Researcher: How can a nanobody grip a site where hydrophobic leucines sit among asparagines and charged residues, mostly on helices and loops? The target is a Tox-REase-5 domain-containing protein from Actinomycetes.

Target sequence: MSSAARAYDAGAAGSRAGVAPALQYYKAGGNSLSQIKFDGFDAVNGVMIDRKVSVTTFNKTYRQATNQSLALEQNGYTGRWEVPTEAEAVRARRALGNLLITNIRVRVVP

Starting nanobody: QVQLQESGGGLVQAGGSLRLSCAVSGIIFSSNVMYWYRQAPGKQRELVAIITVNRVTVYADSAKGRFTISRDNTKNTVYLQMDNLKPEDTAVYYCNARRYFGSYWGQGTQVTVSS

The two are predicted to dock like this:
């Protein structure tokens, strides 16, 4: 992770150096607990936050969305993807829409 | 009743190819995101490939460049073409249909790749 990406991720609400909010969940079809980490957490609204400096790695974005959506559902939270530009937001919303994911929303945070 | 029926598995030598099919009935196939998963003995089930309703495809790193997922909405069938098979591809392969949080699984088809 580049220093610019690290700086952007650290700006997420509830972010702490060296500590990441995490959820335990069962992967699709699985019986073992897995863990997935986020960049931040809005405890008042129950929102897990992930900051994405770039939404250009197509396969990675779809895999992350799939796993995050399942973990959020199992734990009763929603998700927010925070991206620096509207161009990134368009790509993020397209990925979420293509996967029929409704429990993750996208916000532009310059 | 919703039914997902995988077929096309079998025994194949390393470097060979197989084409898996998953025939779907009892749901609106064209409105579901389709997935292939696999599970090797003693391991957790893992994602192999995704194809969305508008045919965007996604692959696990282990499958990229060797596997191709496709769908035929007129036959209610999703396919997994597997080329250059390796012994580590040995697993039971499952198809999965999802629309929002509804999820349906097939019974799986065995793929065994001998060295």
């Amino acid at each position: 992770m580049s220093s610019a990406a690290r700086a952007y991720d650290a700006g997420a609400a509830g972010s702490r150096a060296g500590v990441a909010p995490a959820l335990q969940y069962y992967k699709a079809g699985g019986n073992s607990l897995s863990q997935i980490k986020f960049d931040g957490f809005d405890a008042v609204n129950g929102v897990m936050i992930d900051r994405k400096v770039s939404v250009t790695t197509f396969n990675k974005t779809y895999r992350q969305a799939t796993n995050q959506s399942l973990a959020l559902e199992q734990n009763g939270y929603t998700g927010r993807w925070e991206v620096p530009t509207e161009a990134e937001a368009v790509r993020a919303r397209r990925a979420l829409g293509n996967l029929l994911i409704t429990n993750i929303r996208v916000r532009v945070v310059p | 009743q919703v039914q997902l029926q995988e077929s096309g598995g079998g025994l194949v030598q390393a470097g060979g190819s197989l084409r898996l099919s998953c025939a779907v009935s009892g749901i609106i196939f064209s409105s579901n995101v389709m997935y292939w998963y696999r599970q090797a003995p003693g391991k957790q089930r893992e994602l192999v490939a995704i194809i969305t309703v508008n045919r965007v495809t996604v692959y696990a790193d282990s499958a990229k460049g060797r596997f191709t997922i496709s769908r035929d909405n007129t036959k209610n069938t999703v396919y997994l073409q597997m080329d250059n098979l390796k012994p580590e591809d040995t697993a039971v392969y499952y198809c999965n249909a999802r629309r929002y949080f509804g999820s349906y699984w097939g019974q799986g088809t065995q793929v065994t790749v001998s060295s």

Modeller: It has to cover the greasy side chains while leaving polar groups with partners or water. Every structure and outcome here is a prediction, with no experiment behind it. Numbering runs sequentially along each chain, without an antibody scheme.

Researcher: Each round alters the parent sequence, the best design so far. Would Y35W, in CDR1, hurt binding?

Modeller: Yes, it's predicted to hurt badly. Y35 only grazes target T66 and L99, and with tryptophan no reliable binding arrangement emerges. The larger ring may not fit there.

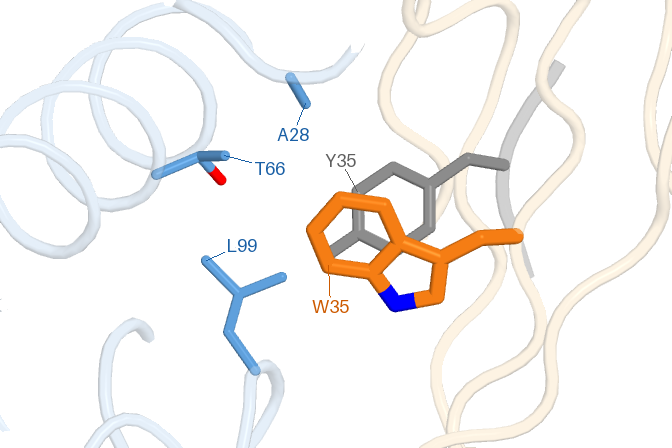
Y35W near target A28, T66 and L99, with the old side chain gray, the new one orange and target residues blue. Only one of the repeated predictions is pictured each time, with dashes for its possible hydrogen bonds; the description keeps to bonds found in a majority of the models.

Researcher: After Y59D, in CDR2, how well does the nanobody bind?

Modeller: About as well as before, by prediction, so the parent sequence stays. Both residues hydrogen-bond to target R63 through their backbone, which may explain why the ring is dispensable. Aspartate adds bonds to target N59 without evident benefit.

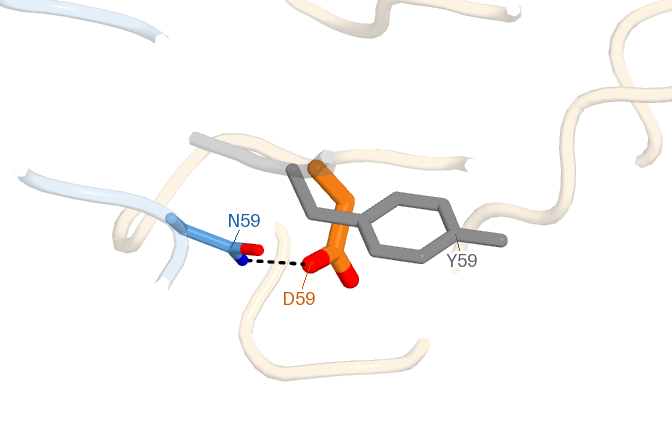
Y59D beside target N59.

Researcher: Explain what Y100G, in CDR3, does to binding.

Modeller: It leaves predicted binding essentially unchanged and isn't kept. Y100 rests against target L100 and T102, whereas glycine merely brushes that leucine. The ring's packing apparently contributes little.

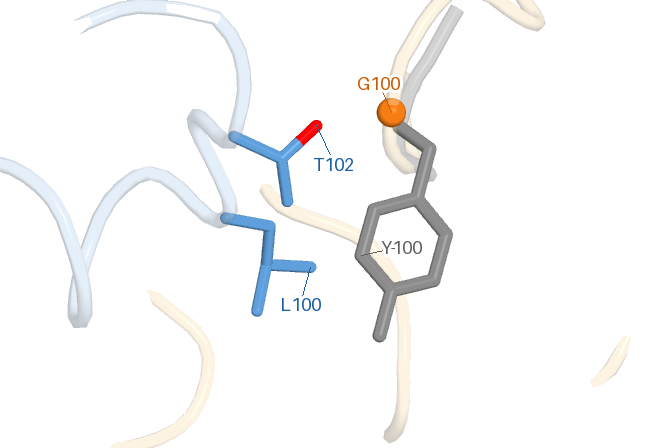
Y100G with target L100 and T102.

Researcher: What happens if N54L and Y59W both enter CDR2?

Modeller: Predicted binding decreases sharply. The parent sequence hydrogen-bonds to target N98 through N54 and to target R63 through the Y59 backbone; the variant can't be placed with confidence. Leucine lacks asparagine's amide, but tryptophan's bulk could also be responsible.

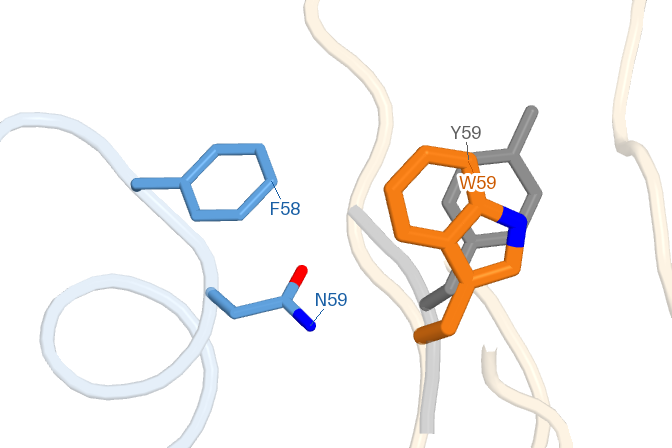
Y59W near target F58 and N59.

Researcher: Describe how affinity responds to I50Y, in CDR2.

Modeller: Predicted affinity falls steeply. I50 lightly touches target T66 and L99, and tyrosine leaves no dependable complex. A long ring with a polar tip may crowd this spot.

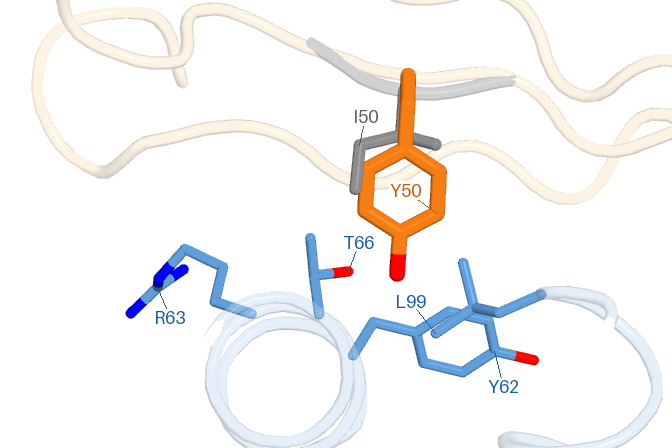
I50Y laid onto the parent sequence's pose, with target Y62, R63, T66 and L99.

Researcher: Do S31Y and V33W, in CDR1, reduce affinity?

Modeller: Yes, computed affinity drops a long way. S31 skims target L100, while V33 nestles against target L99 and L100. With both aromatics, the nanobody has no convincing placement. Crowding is plausible, though neither change is tested alone.

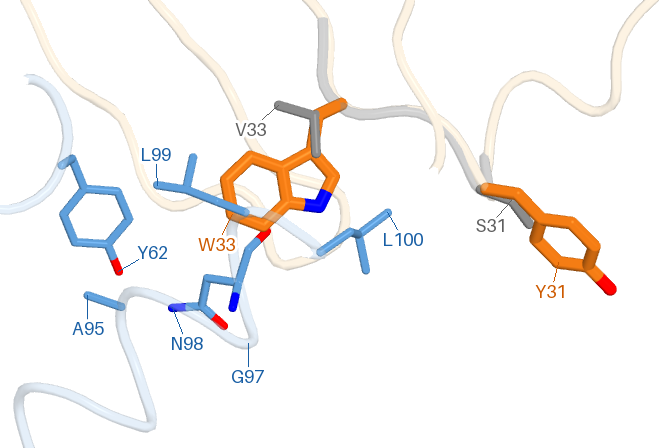
S31Y and V33W overlaid on the earlier pose, near target N98, L99 and L100.

Researcher: Would I28T in CDR1, with G102S in CDR3, hurt binding?

Modeller: No, the pair is predicted to help, actually, and joins the parent sequence. Neither position holds a steady target contact before or after, and binder V56 loses its packing against target F58. The contacts don't explain the gain.

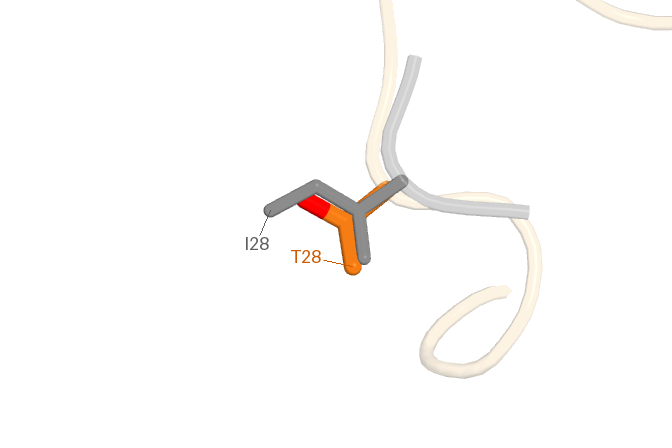
I28T, with no target residue close enough to draw.

Researcher: How well does it bind after Y59P in CDR2 and Y100G in CDR3?

Modeller: Less well, the prediction suggests. In this parent sequence, the Y59 backbone hydrogen-bonds to target N59 and R63. Proline, which lacks a backbone NH, keeps the R63 bond but only leans on N59. Glycine again gives up packing against target L100 and T102. Since Y100G alone is neutral in the starting design, proline is the likelier cause, though the combination may matter.

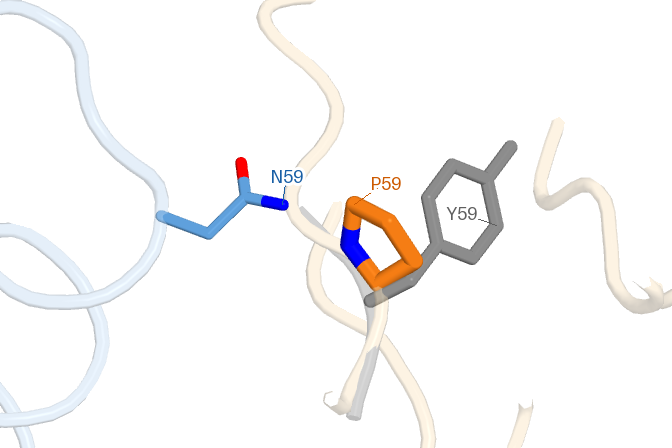
Y59P beside target N59.

Researcher: Explain what T52I and T57D, both in CDR2, do.

Modeller: They severely impair modelled binding. T52 lies against target N98 and T57 just reaches target N59, but the variant yields no trustworthy complex. The lost hydroxyls, isoleucine's bulk or aspartate's charge could each contribute.

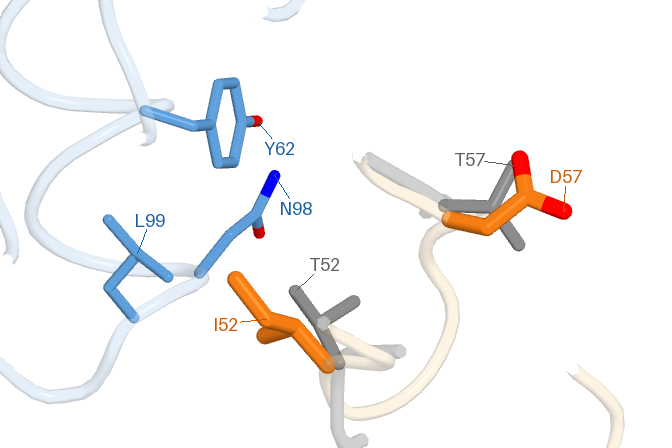
T52I and T57D superimposed on the earlier pose, with target Y62, N98 and L99.

Researcher: Suppose V33M goes into CDR1 and V56Q into CDR2. What happens?

Modeller: Expected binding decreases greatly. V33 meets target L99 and L100, and V56 meets target Y62; after the changes, the binding arrangement is uncertain. Compact valines may suit these surfaces better than long, flexible chains, but the two effects can't be separated.

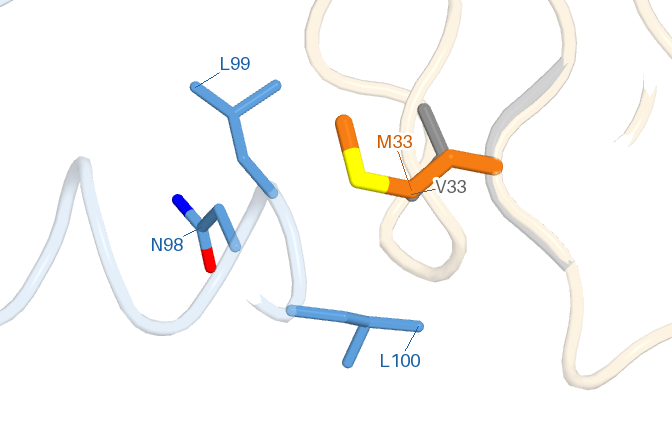
V33M laid onto the earlier pose, near target N98, L99 and L100.

Researcher: Describe the effect of F101W, in CDR3.

Modeller: Predicted affinity falls, so phenylalanine stays. Both rings sit against target E73 and N103, so the contacts offer no clear reason. The larger indole may fit less comfortably.

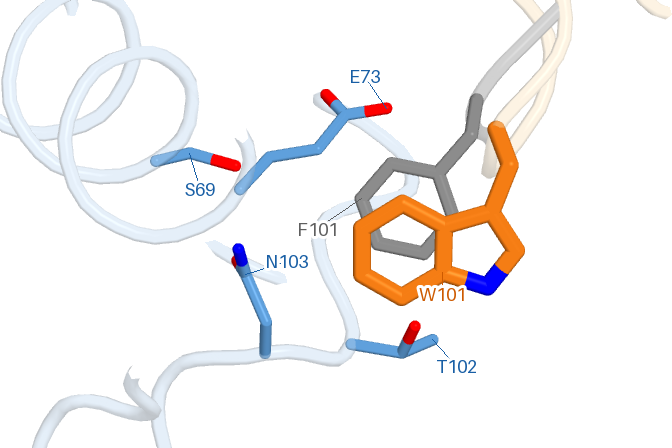
F101W with target S69, E73, T102 and N103.

Researcher: Do S31D in CDR1 and T57E in CDR2 reduce affinity?

Modeller: No, predicted affinity increases, and both are carried forward. Position 31 still only grazes target L100, and position 57 target N59. Added negative charge might complement the target's basic residues at a distance, but no new contact accounts for the gain, and neither change can claim it alone.

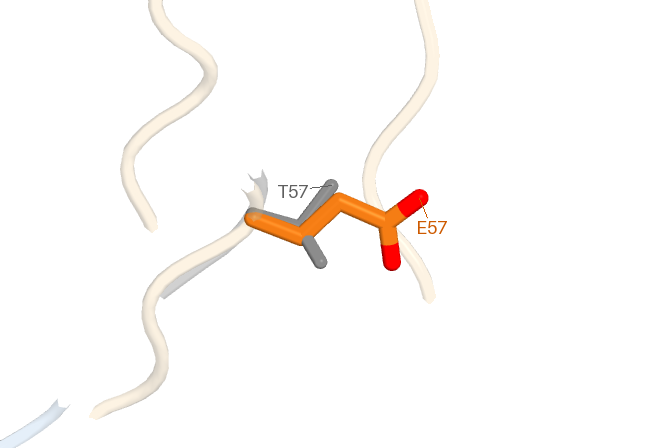
T57E, with no target residue near enough to show.

Researcher: Would Y35T, in CDR1, hurt how it sticks?

Modeller: No, it's expected to help, and it enters the parent sequence. Y35 by now presses against target T66, whereas threonine makes no lasting contact. Elsewhere, binder R98 gains hydrogen bonds to the backbone of target L99 and L100, while binder Q44 loses its bond to target S32. A smaller residue may let the arginine settle in, which also fits tryptophan's poor showing at position 35.

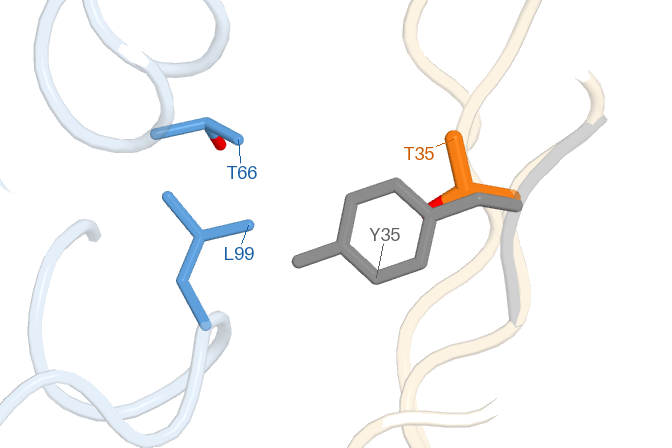
Y35T near target T66 and L99.

Researcher: After N54T in CDR2 and R98W in CDR3, how well does it bind?

Modeller: Far less well, as modelled, and with no credible pose. N54 hydrogen-bonds to target N98, and binder R98 to the backbone of target L99 and L100. Threonine may be too short, and tryptophan can't reproduce arginine's spread of donors. Either loss could matter.

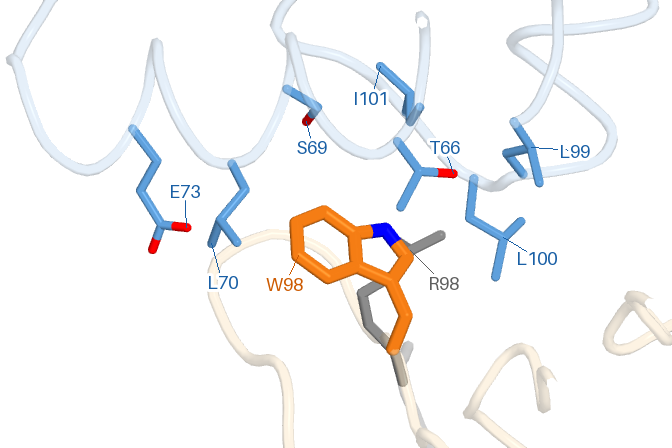
R98W among target T66, E73, L99 and L100.

Researcher: Explain what Y100F, in CDR3, does.

Modeller: It leaves computed binding about the same, so tyrosine remains. Phenylalanine covers target L100 and T102 just as tyrosine does. The hydroxyl seems unnecessary, consistent with glycine's neutral result alone.

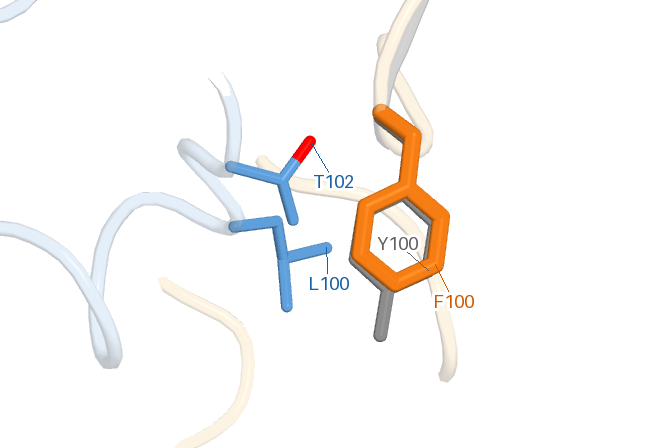
Y100F against target L100 and T102.

Researcher: What happens with T52H in CDR2 and F101T in CDR3?

Modeller: Predicted binding decreases drastically. T52 contacts target N98, and F101 contacts target E73 and N103; the variant has no reliable placement. Histidine may crowd its neighbours while threonine gives up the ring's broad surface, but this round can't apportion the loss.

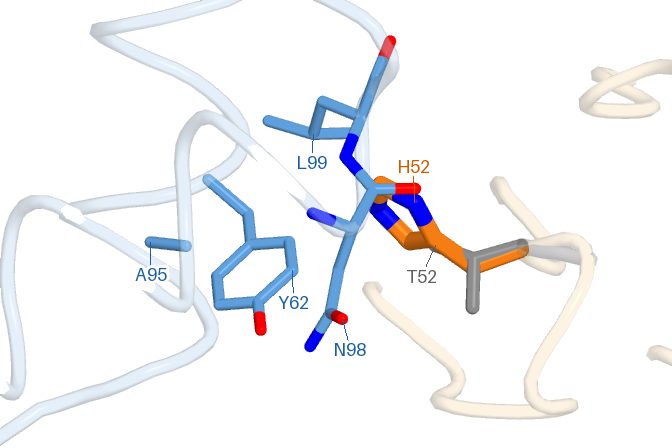
T52H overlaid on the earlier pose, with target Y62, A95, N98 and L99.

Researcher: Which design comes out best overall?

Modeller: The one carrying I28T, S31D, Y35T, T57E and G102S. It is predicted to bind far better than the start, with moderate confidence in its interface.

Final nanobody: QVQLQESGGGLVQAGGSLRLSCAVSGITFSDNVMTWYRQAPGKQRELVAIITVNRVEVYADSAKGRFTISRDNTKNTVYLQMDNLKPEDTAVYYCNARRYFSSYWGQGTQVTVSS

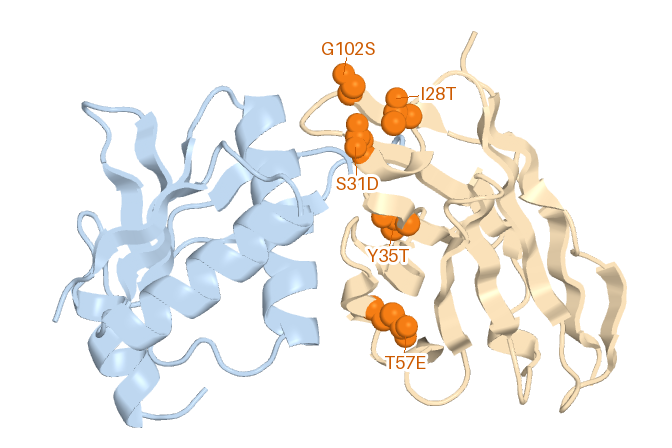
The final complex, with the target pale blue, the binder pale orange and side chains that differ from the start as orange spheres.

Researcher: What does this target want from a binder?

Modeller: The predictions favor compact hydrophobic residues: V33 and I50 against target L99, with V33 also on target L100, and V56 and V58 against target Y62. They favor keeping small, polar T52 and N54 beside target N98, phenylalanine at 101 against target E73 and N103, and a small residue at 35 with R98 bonding to the target backbone. Support for positions 33, 52, 54, 56 and 98 comes from paired changes, and V58 is untested.

Binder position 59 bonds through its backbone and accepts aspartate, while position 100 is forgiving. The unaltered framework contributes too: D61 forms a salt bridge with target R63, L47 lies against that arginine, and Y37, Q44, R45 and W105 meet the target loop spanning A28 to S32.

The predictions also favor acidic residues at binder positions 31 and 57, and T28 with S102, each as a pair. They argue against larger aromatics at 35, 50 and 101 and, less certainly, against extra bulk at 33 and 52 or proline at 59.